# A minibinder for an Hpt domain-containing protein from Massilia

Target sequence: MSLTYRLIDPAVLLDAAGNDQEGFIELLALFVRVAPDGLRQLQLAIDAASHRDIAHHAHSLKSCLSLVGAHGPAGRLEQLERAARAGQDLPGAGFTIVYEELIEVIAEALACRISASQPAWAITEIETPTLEIWSEQHGRKNECRK

Starting binder sequence: MSEEEKFEKKKEVIKEFHKIMKDQIEIMKGMRDELKGTGSPLLKKLKDQIEYLEKKKNEFIEEYPEYLQ

Predicted complex (target, then binder):
Amino acid sequence: MSLTYRLIDPAVLLDAAGNDQEGFIELLALFVRVAPDGLRQLQLAIDAASHRDIAHHAHSLKSCLSLVGAHGPAGRLEQLERAARAGQDLPGAGFTIVYEELIEVIAEALACRISASQPAWAITEIETPTLEIWSEQHGRKNECRK
Amino acid sequence: MSEEEKFEKKKEVIKEFHKIMKDQIEIMKGMRDELKGTGSPLLKKLKDQIEYLEKKKNEFIEEYPEYLQ
């Protein structure tokens, strides 16, 4: 990998893939397909105000992030999981930070997949993934963030 | 690393994604069941999401038959 990423560590997945570049690219594409669903489900659990379901989804998404070496965001999901299990109210700003980080993790994974798929001569600006629309769909009201 | 070793390593990660998908669906079904009869506006979203996830998981299994069957 010639690119350095702020949130993910692609070497973790490459090692899990047996250092097979083609397998690594394919598995990274799977992460890009699966992780957004996990984020959506976590948001739904927060909307439902279900501490148990928040903890379960945070735990599942943490496992997903660990596959791509996103250890910082995985740690923040662990903190969210623990808070939910303790019955603590989740501050809106705290979840917003985690949500924004997870969007960026997915964007980094997509950029990494694109970069790893291209010959070196073809590297150009990499487009950001199209997951930013979540805020429009899940409302601008406070009911989701409490 | 031999092709067999690469296949086995890739298989382990694919199995992990499959487990994640199954767990996601299980949790979502639990959420739906908790909200049944409550009149919650989230119930439709949960039902729609479960249907979507089931379809997506079934498509995933069909993509990777030699890894998951």
């Amino acid at each position: 990998m010639s690119l350095t990423y702020r949130l993910i560590d692609p070497a973790v997945l490459l090692d899990a893939a047996g250092n097979d570049q083609e397998g690594f690219i394919e598995l990274l594409a799977l992460f890009v397909r699966v992780a957004p669903d996990g984020l959506r489900q976590l948001q739904l659990a927060i909307d439902a105000a279900s501490h148990r379901d928040i903890a379960h989804h945070a735990h599942s998404l943490k496992s997903c992030l660990s596959l791509v070496g996103a250890h910082g965001p995985a740690g923040r999901l662990e903190q969210l999981e623990r808070a939910a299990r303790a019955g603590q109210d989740l501050p809106g700003a705290g979840f917003t930070i985690v949500y924004e980080e997870l969007i960026e993790v997915i964007a980094e994974a997509l950029a990494c997949r694109i970069s790893a798929s291209q010959p070196a001569w073809a590297i150009t600006e990499i487009e950001t993934p199209t997951l930013e629309i979540w805020s429009e769909q899940h409302g601008r009201k406070n009911e989701c963030r409490k | 690393m031999s092709e067999e070793e690469k296949f086995e390593k890739k298989k382990e990660v694919i199995k992990e994604f499959h487990k994640i998908m199954k767990d996601q669906i299980e949790i979502m079904k639990g959420m739906r069941d908790e909200l049944k009869g409550t009149g919650s506006p989230l119930l439709k979203k949960l039902k729609d999401q479960i249907e979507y996830l089931e379809k997506k998981k079934n498509e995933f299994i069909e993509e990777y038959p030699e890894y998951l069957q």

Nothing here is measured in a laboratory: the structures and the effect of every replacement are computed predictions.

## The middle of the interface

How does the starting binder fare with methionine in place of Gln24, on its first helix?

Result: This mutant is strongly disfavored by the calculation. The glutamine lies against the target's Gln41, whereas with methionine the binder cannot be placed reliably on the target. Methionine is similar in length but has no amide, so a polar side chain may suit this spot better. The starting binder remains the working design, the one each new mutant is built from and compared with.

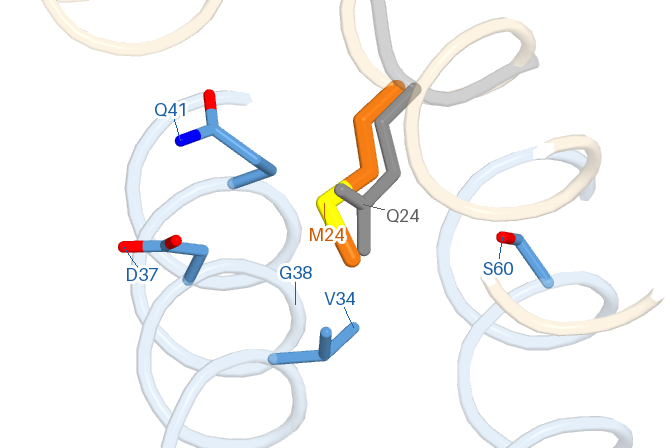
Methionine in place of binder Gln24 near the target's Asp37, Gly38 and Gln41, with the old side chain gray, the new one orange and target residues blue. The close-ups each come from a single predicted structure, whose polar contacts are dashed; the discussion ignores those that don't recur across predictions.

What follows from histidine in place of Leu53, on the binder's second helix?

Result: The replacement is predicted to weaken binding greatly and is dropped. Leucine rests against the target's Asp37 and Gln41, but the histidine mutant has no dependable bound arrangement. Although both target residues are polar, their carbon atoms offer a surface for leucine, which a flat, polar ring may fit poorly.

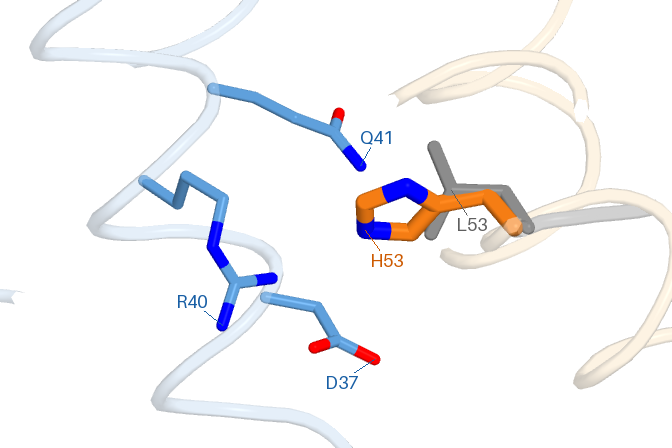
Histidine in place of binder Leu53, beside the target's Asp37, Arg40 and Gln41.

What is the effect of valine in place of Lys56, further along the same helix?

Result: The calculation strongly disfavors it, and lysine stays. Lysine forms a salt bridge with the target's Asp37 and a hydrogen bond to the backbone of the target's Arg33. Valine, short and nonpolar, makes no lasting contact. Losing all hold on this polar patch is a plausible cause, though the mutant does not show which interaction matters.

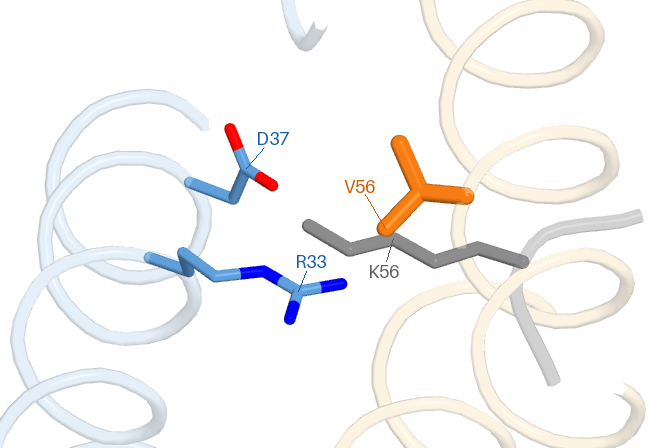
Valine in place of binder Lys56, with the target's Arg33 and Asp37.

## The helix ends and their neighbors

How does aspartate in place of Glu34, late in the binder's first helix, compare?

Result: It is favored by the calculation, and this mutant becomes the working design. Both acids form a salt bridge with the target's Arg52 while sitting near the like charge of the target's Asp53. The shorter side chain may fit this edge more comfortably, but the unchanged contacts do not explain the gain.

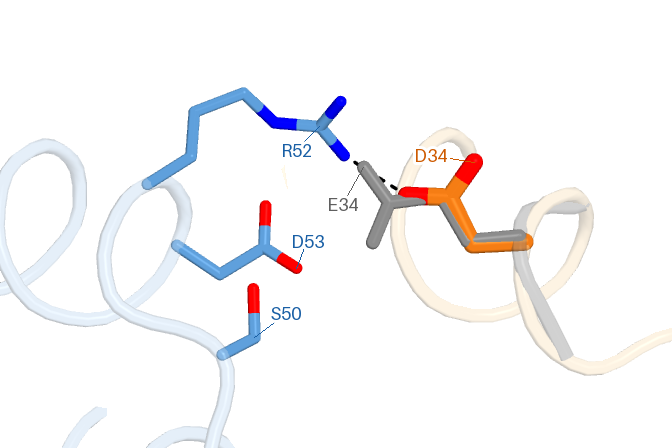
Aspartate in place of binder Glu34, near the target's Ser50, Arg52 and Asp53.

What happens when the binder has phenylalanine in place of Met31 and glutamine in place of Lys56?

Result: Predicted binding is much weaker, so neither replacement is kept. Methionine nestles against the target's Leu44, Ala45 and Asp53. The stiffer phenylalanine keeps the last two but trades Leu44 for Ala48, and binder Leu42 loses touch with the target's Asp47. Glutamine at 56 gives up the hydrogen bond and the salt bridge, only grazing the target's Arg33. Either replacement could account for the loss.

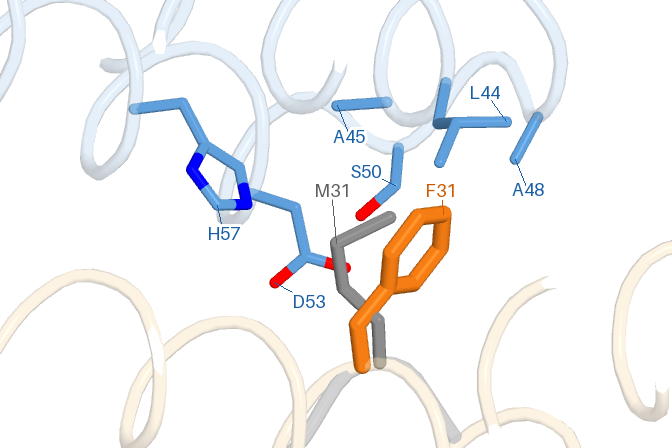
Phenylalanine in place of binder Met31, among the target's Leu44, Ala45, Ala48 and Asp53.

How does a mutant with valine in place of Gln24 and isoleucine in place of Leu46 fare?

Result: The pair is disfavored by the calculation and set aside. Valine still meets the target's Gln41, but isoleucine only brushes the target's Leu44, against which leucine sat firmly. Binder Lys10 gains some packing with the target's Glu26. The looser nonpolar fit at 46 or the missing amide at 24 may be responsible, and the two cannot be separated here.

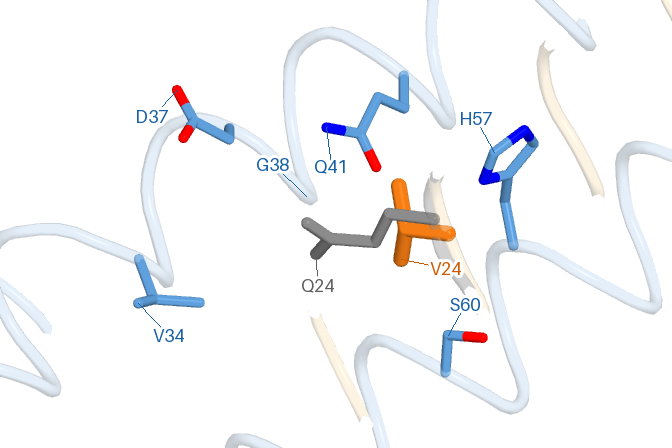
Valine in place of binder Gln24, near the target's Val34, Asp37 and Gln41.

What comes of lysine in place of Leu42, on the binder's second helix, with valine in place of Tyr64, in its final loop?

Result: Together they are predicted to weaken binding sharply, and both are discarded. Leu42 lies against the target's Asp47 and Ala48. At the opposite end of the interface, Tyr64 hydrogen-bonds to the target's Glu26 and covers the target's Leu30. The mutant has no trustworthy placement. Lysine brings charge to a packing position and valine lacks both ring and hydroxyl, so either could be to blame.

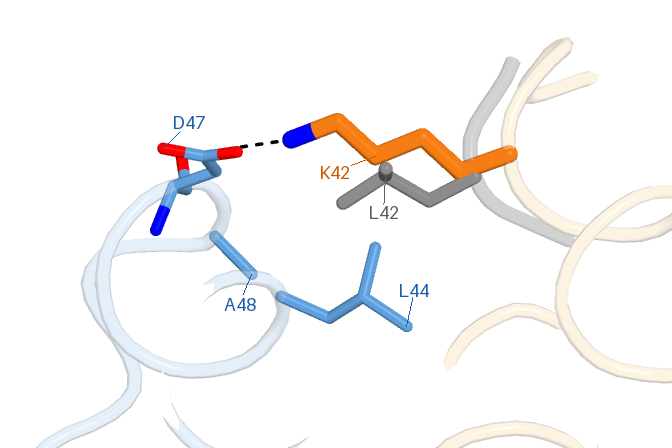
Lysine in place of binder Leu42, with the target's Leu44, Asp47 and Ala48.

## Along the first helix

What do phenylalanine in place of Lys9 and leucine in place of Ile14 do to the binder?

Result: The calculation disfavors this mutant, and the working design is unchanged. Lys9 originally lies along the target's Ala17 and Gly18, and Ile14 against the target's Leu27. The mutant binds in a different modelled arrangement, with leucine against the target's Trp121 and phenylalanine just skimming it. A more hydrophobic helix may invite another placement, but neither replacement is tested alone.

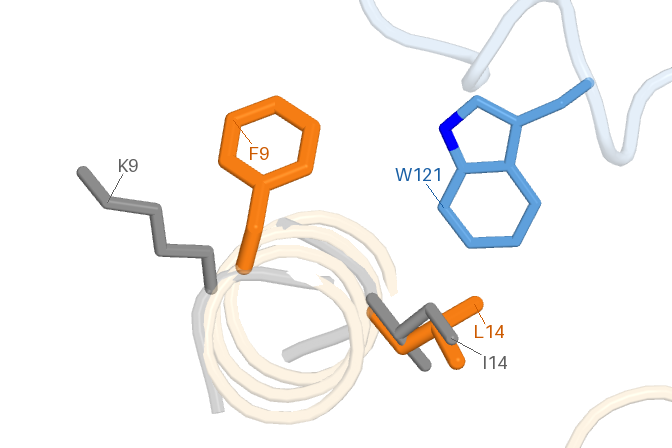
Phenylalanine in place of binder Lys9 and leucine in place of Ile14, with the earlier binder overlaid on the mutant and the target's Trp121 drawn.

What is the effect of valine in place of the binder's Ile20?

Result: It is strongly disfavored by the calculation, so isoleucine stays. Isoleucine reaches the target's Cys64. Valine, one carbon smaller, loses that contact and only grazes the target's Val34 and Ser60. The likely lesson is that this nonpolar spot needs the extra reach.

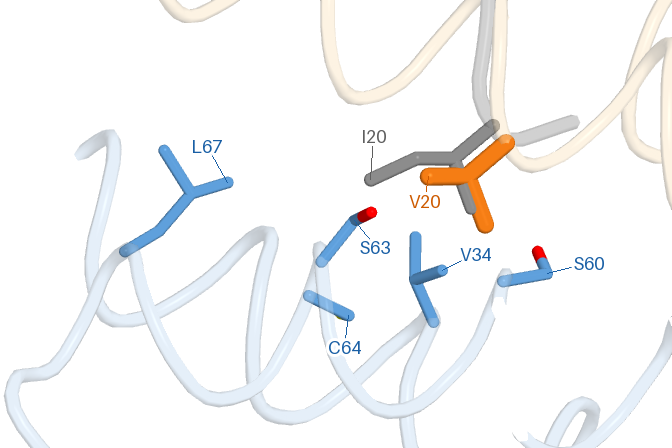
Valine in place of binder Ile20, near the target's Val34, Ser60, Cys64 and Leu67.

And valine in place of Ile27, two turns further along the binder's helix?

Result: This replacement is predicted to weaken binding and is not kept. Isoleucine sits against the target's His56 and His57. Valine touches both and adds the target's Asp53, so lost partners do not explain the outcome. It may match the two rings less closely.

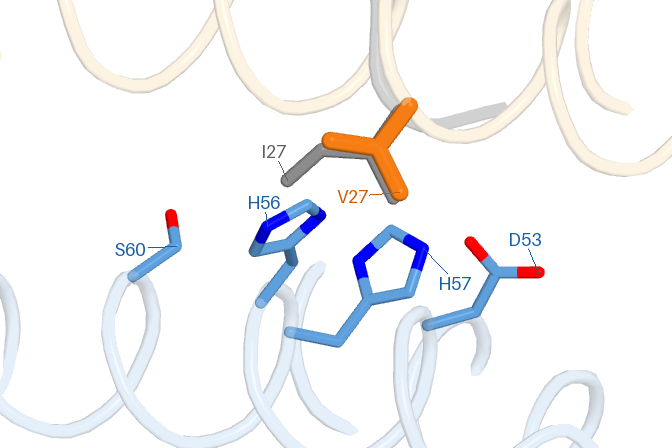
Valine in place of binder Ile27, beside the target's Asp53, His56 and His57.

## The rim and the first helix

How does the binder fare with leucine in place of Gly30 and leucine in place of Glu63?

Result: The calculation strongly disfavors the pair, and neither goes forward. Position 30 has only a glancing contact with the target's Arg52, whether it holds glycine or leucine. At 63, a salt bridge to the target's Arg33 gives way to a faint touch, and binder Lys56 now lies close to that arginine's like charge. Removing the arginine's acidic partner is a plausible cause, though the added bulk at 30 may contribute.

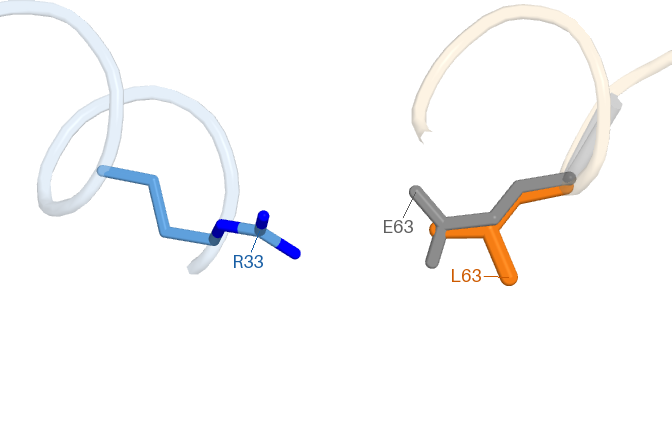
Leucine in place of binder Glu63, with the target's Arg33.

What does asparagine in place of the binder's Asp34 do?

Result: Predicted binding is essentially unchanged, and the working design keeps aspartate. The neutral amide makes no persistent contact, losing both the salt bridge to the target's Arg52 and the repulsion from the target's Asp53. These losses may offset each other. Since both short residues do about equally well, and glutamate does less well than aspartate, length may matter more here than charge.

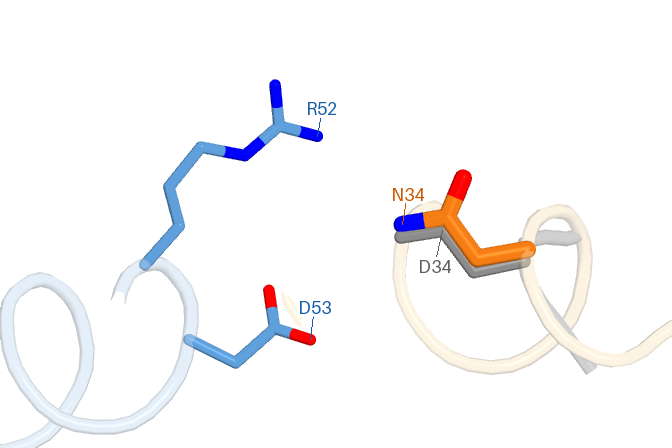
Asparagine in place of binder Asp34, near the target's Arg52 and Asp53.

How does leucine in place of the binder's Ile27 compare?

Result: The mutant is disfavored by the calculation and dropped. Leucine meets the target's His56 and His57 just as isoleucine does, so the contacts offer no explanation. Valine shares isoleucine's branching and leucine its size, yet both fall short, suggesting that the fit depends on the two features together.

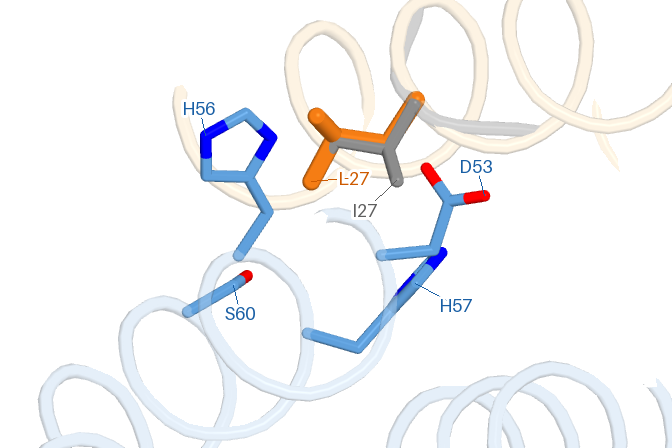
Leucine in place of binder Ile27, beside the target's His56, His57 and Ser60.

What happens with phenylalanine in place of the binder's Val13?

Result: A large loss of binding is predicted, and valine is retained. Valine tucks against the target's Ala16 and Leu27. The mutant sits differently, its phenylalanine meeting the target's Gln118, Pro119, Ile126 and Thr128, outside the original site. The ring is probably too large for the space valine fills.

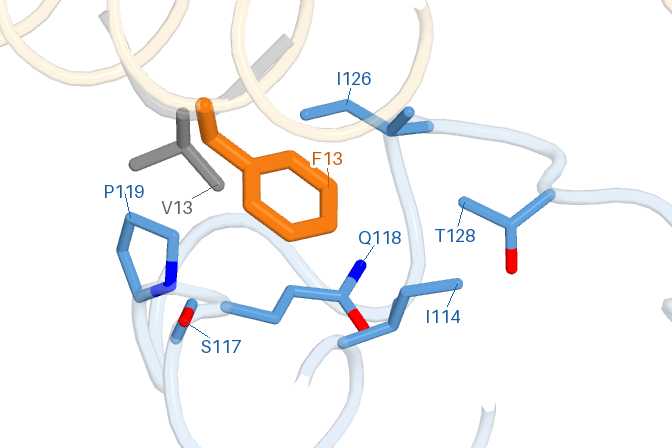
Phenylalanine in place of binder Val13, with the earlier binder overlaid on the mutant and the target's Gln118, Pro119, Ile126 and Thr128 drawn.

## Polar contacts on both helices

What comes of glutamate in place of Gln49 with serine in place of Lys56, both on the binder's second helix?

Result: The pair is predicted to strengthen binding, and this mutant becomes the working design. Gln49 only skims the target's Asp37, Arg40 and Gln41. Glutamate lies against the target's Arg40 and Leu44 and forms a salt bridge with that arginine, despite the like charge of Asp37 nearby. Serine gives up lysine's salt bridge to Asp37 but has a backbone hydrogen bond with the target's Arg33. Binder Gln24 also gains a hydrogen bond to the target's Gln41.

Neither replacement can take sole credit. Lysine is evidently dispensable in this combination, and a hydrogen bond with the target's Arg33 is something the valine and glutamine mutants at 56 both lack.

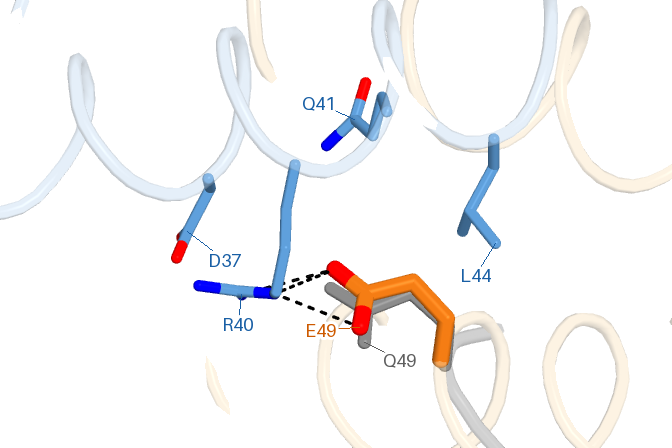
Glutamate in place of binder Gln49, among the target's Asp37, Arg40, Gln41 and Leu44.

How does the binder fare with tyrosine in place of Glu16 and tyrosine in place of Met28?

Result: This mutant is strongly disfavored by the calculation and is discarded. Glu16 makes only slight contact with the target's Leu67, while Met28 fits against the target's Gln41 and His57. With both tyrosines, no reliable complex emerges. A rigid ring may crowd the space that flexible methionine occupies, but an effect at 16 cannot be excluded.

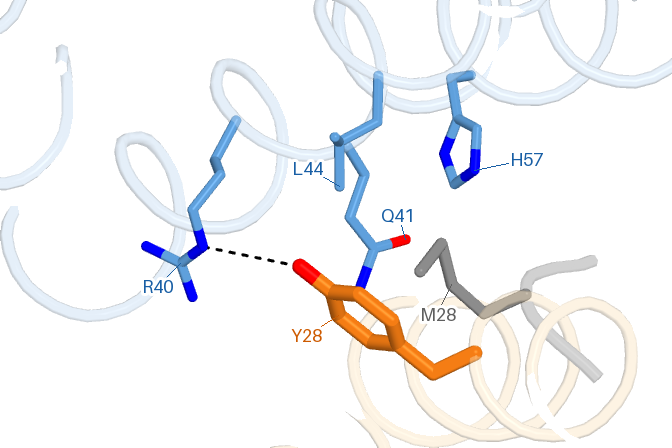
Tyrosine in place of binder Met28, near the target's Gln41, Leu44 and His57.

What is the effect of tyrosine in place of the binder's Lys10?

Result: It is predicted to weaken binding greatly, so lysine stays. Lysine forms a salt bridge with the target's Glu26 and rests on the target's Leu27. Tyrosine keeps Leu27 and adds the target's Gly23 but cannot pair charges. Binder Lys9 gains a hydrogen bond to the backbone of the target's Asp15, while binder Lys6 loses the target's Asp20. The missing salt bridge is the likeliest cause.

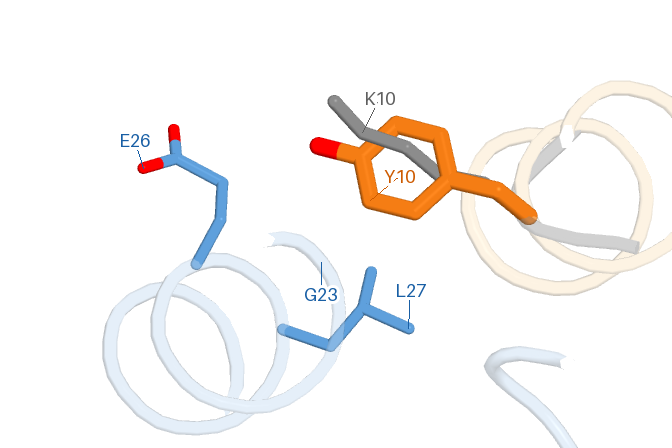
Tyrosine in place of binder Lys10, with the target's Gly23, Glu26 and Leu27.

## The whole interface

The best design carries aspartate in place of Glu34, glutamate in place of Gln49 and serine in place of Lys56. The calculation favors it strongly over the starting binder and models its interface with confidence.

Final binder sequence: MSEEEKFEKKKEVIKEFHKIMKDQIEIMKGMRDDLKGTGSPLLKKLKDEIEYLEKSKNEFIEEYPEYLQ

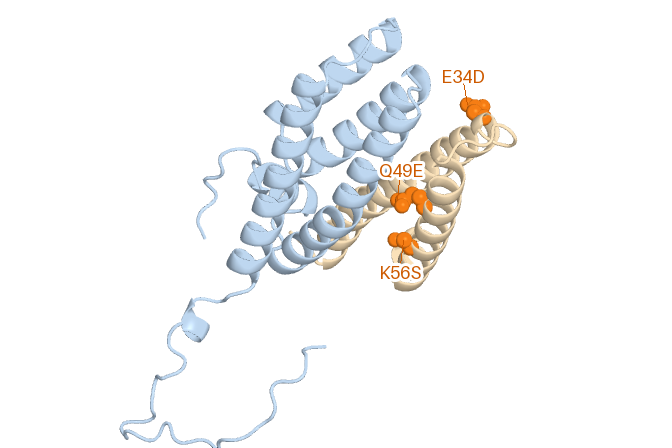
The whole final complex, with the target pale blue, the binder pale orange and the side chains that differ from the start as orange spheres.

The predictions favor closely fitted nonpolar side chains on the binder: a small valine at 13, isoleucine at 20 and 27, and leucine at 53. Binder Phe17, never varied, covers the target's Leu30, Phe31, Val34 and Leu67. Support for the binder's Ile14, Met28, Met31, Leu42, Leu46 and Tyr64 is less direct, since each is replaced only as part of a pair.

Among polar binder positions, the predictions favor lysine at 10 facing the target's Glu26, glutamine at 24 facing its Gln41, and a short aspartate or asparagine at 34. Glutamate at 49, facing the target's Arg40, is favored together with serine at 56, and glutamate at 63 appears to suit the target's Arg33. The calculation argues against adding aromatic rings at the positions tried, trimming or reshaping the isoleucines at 20 and 27, and putting nonpolar side chains at 24 or 56.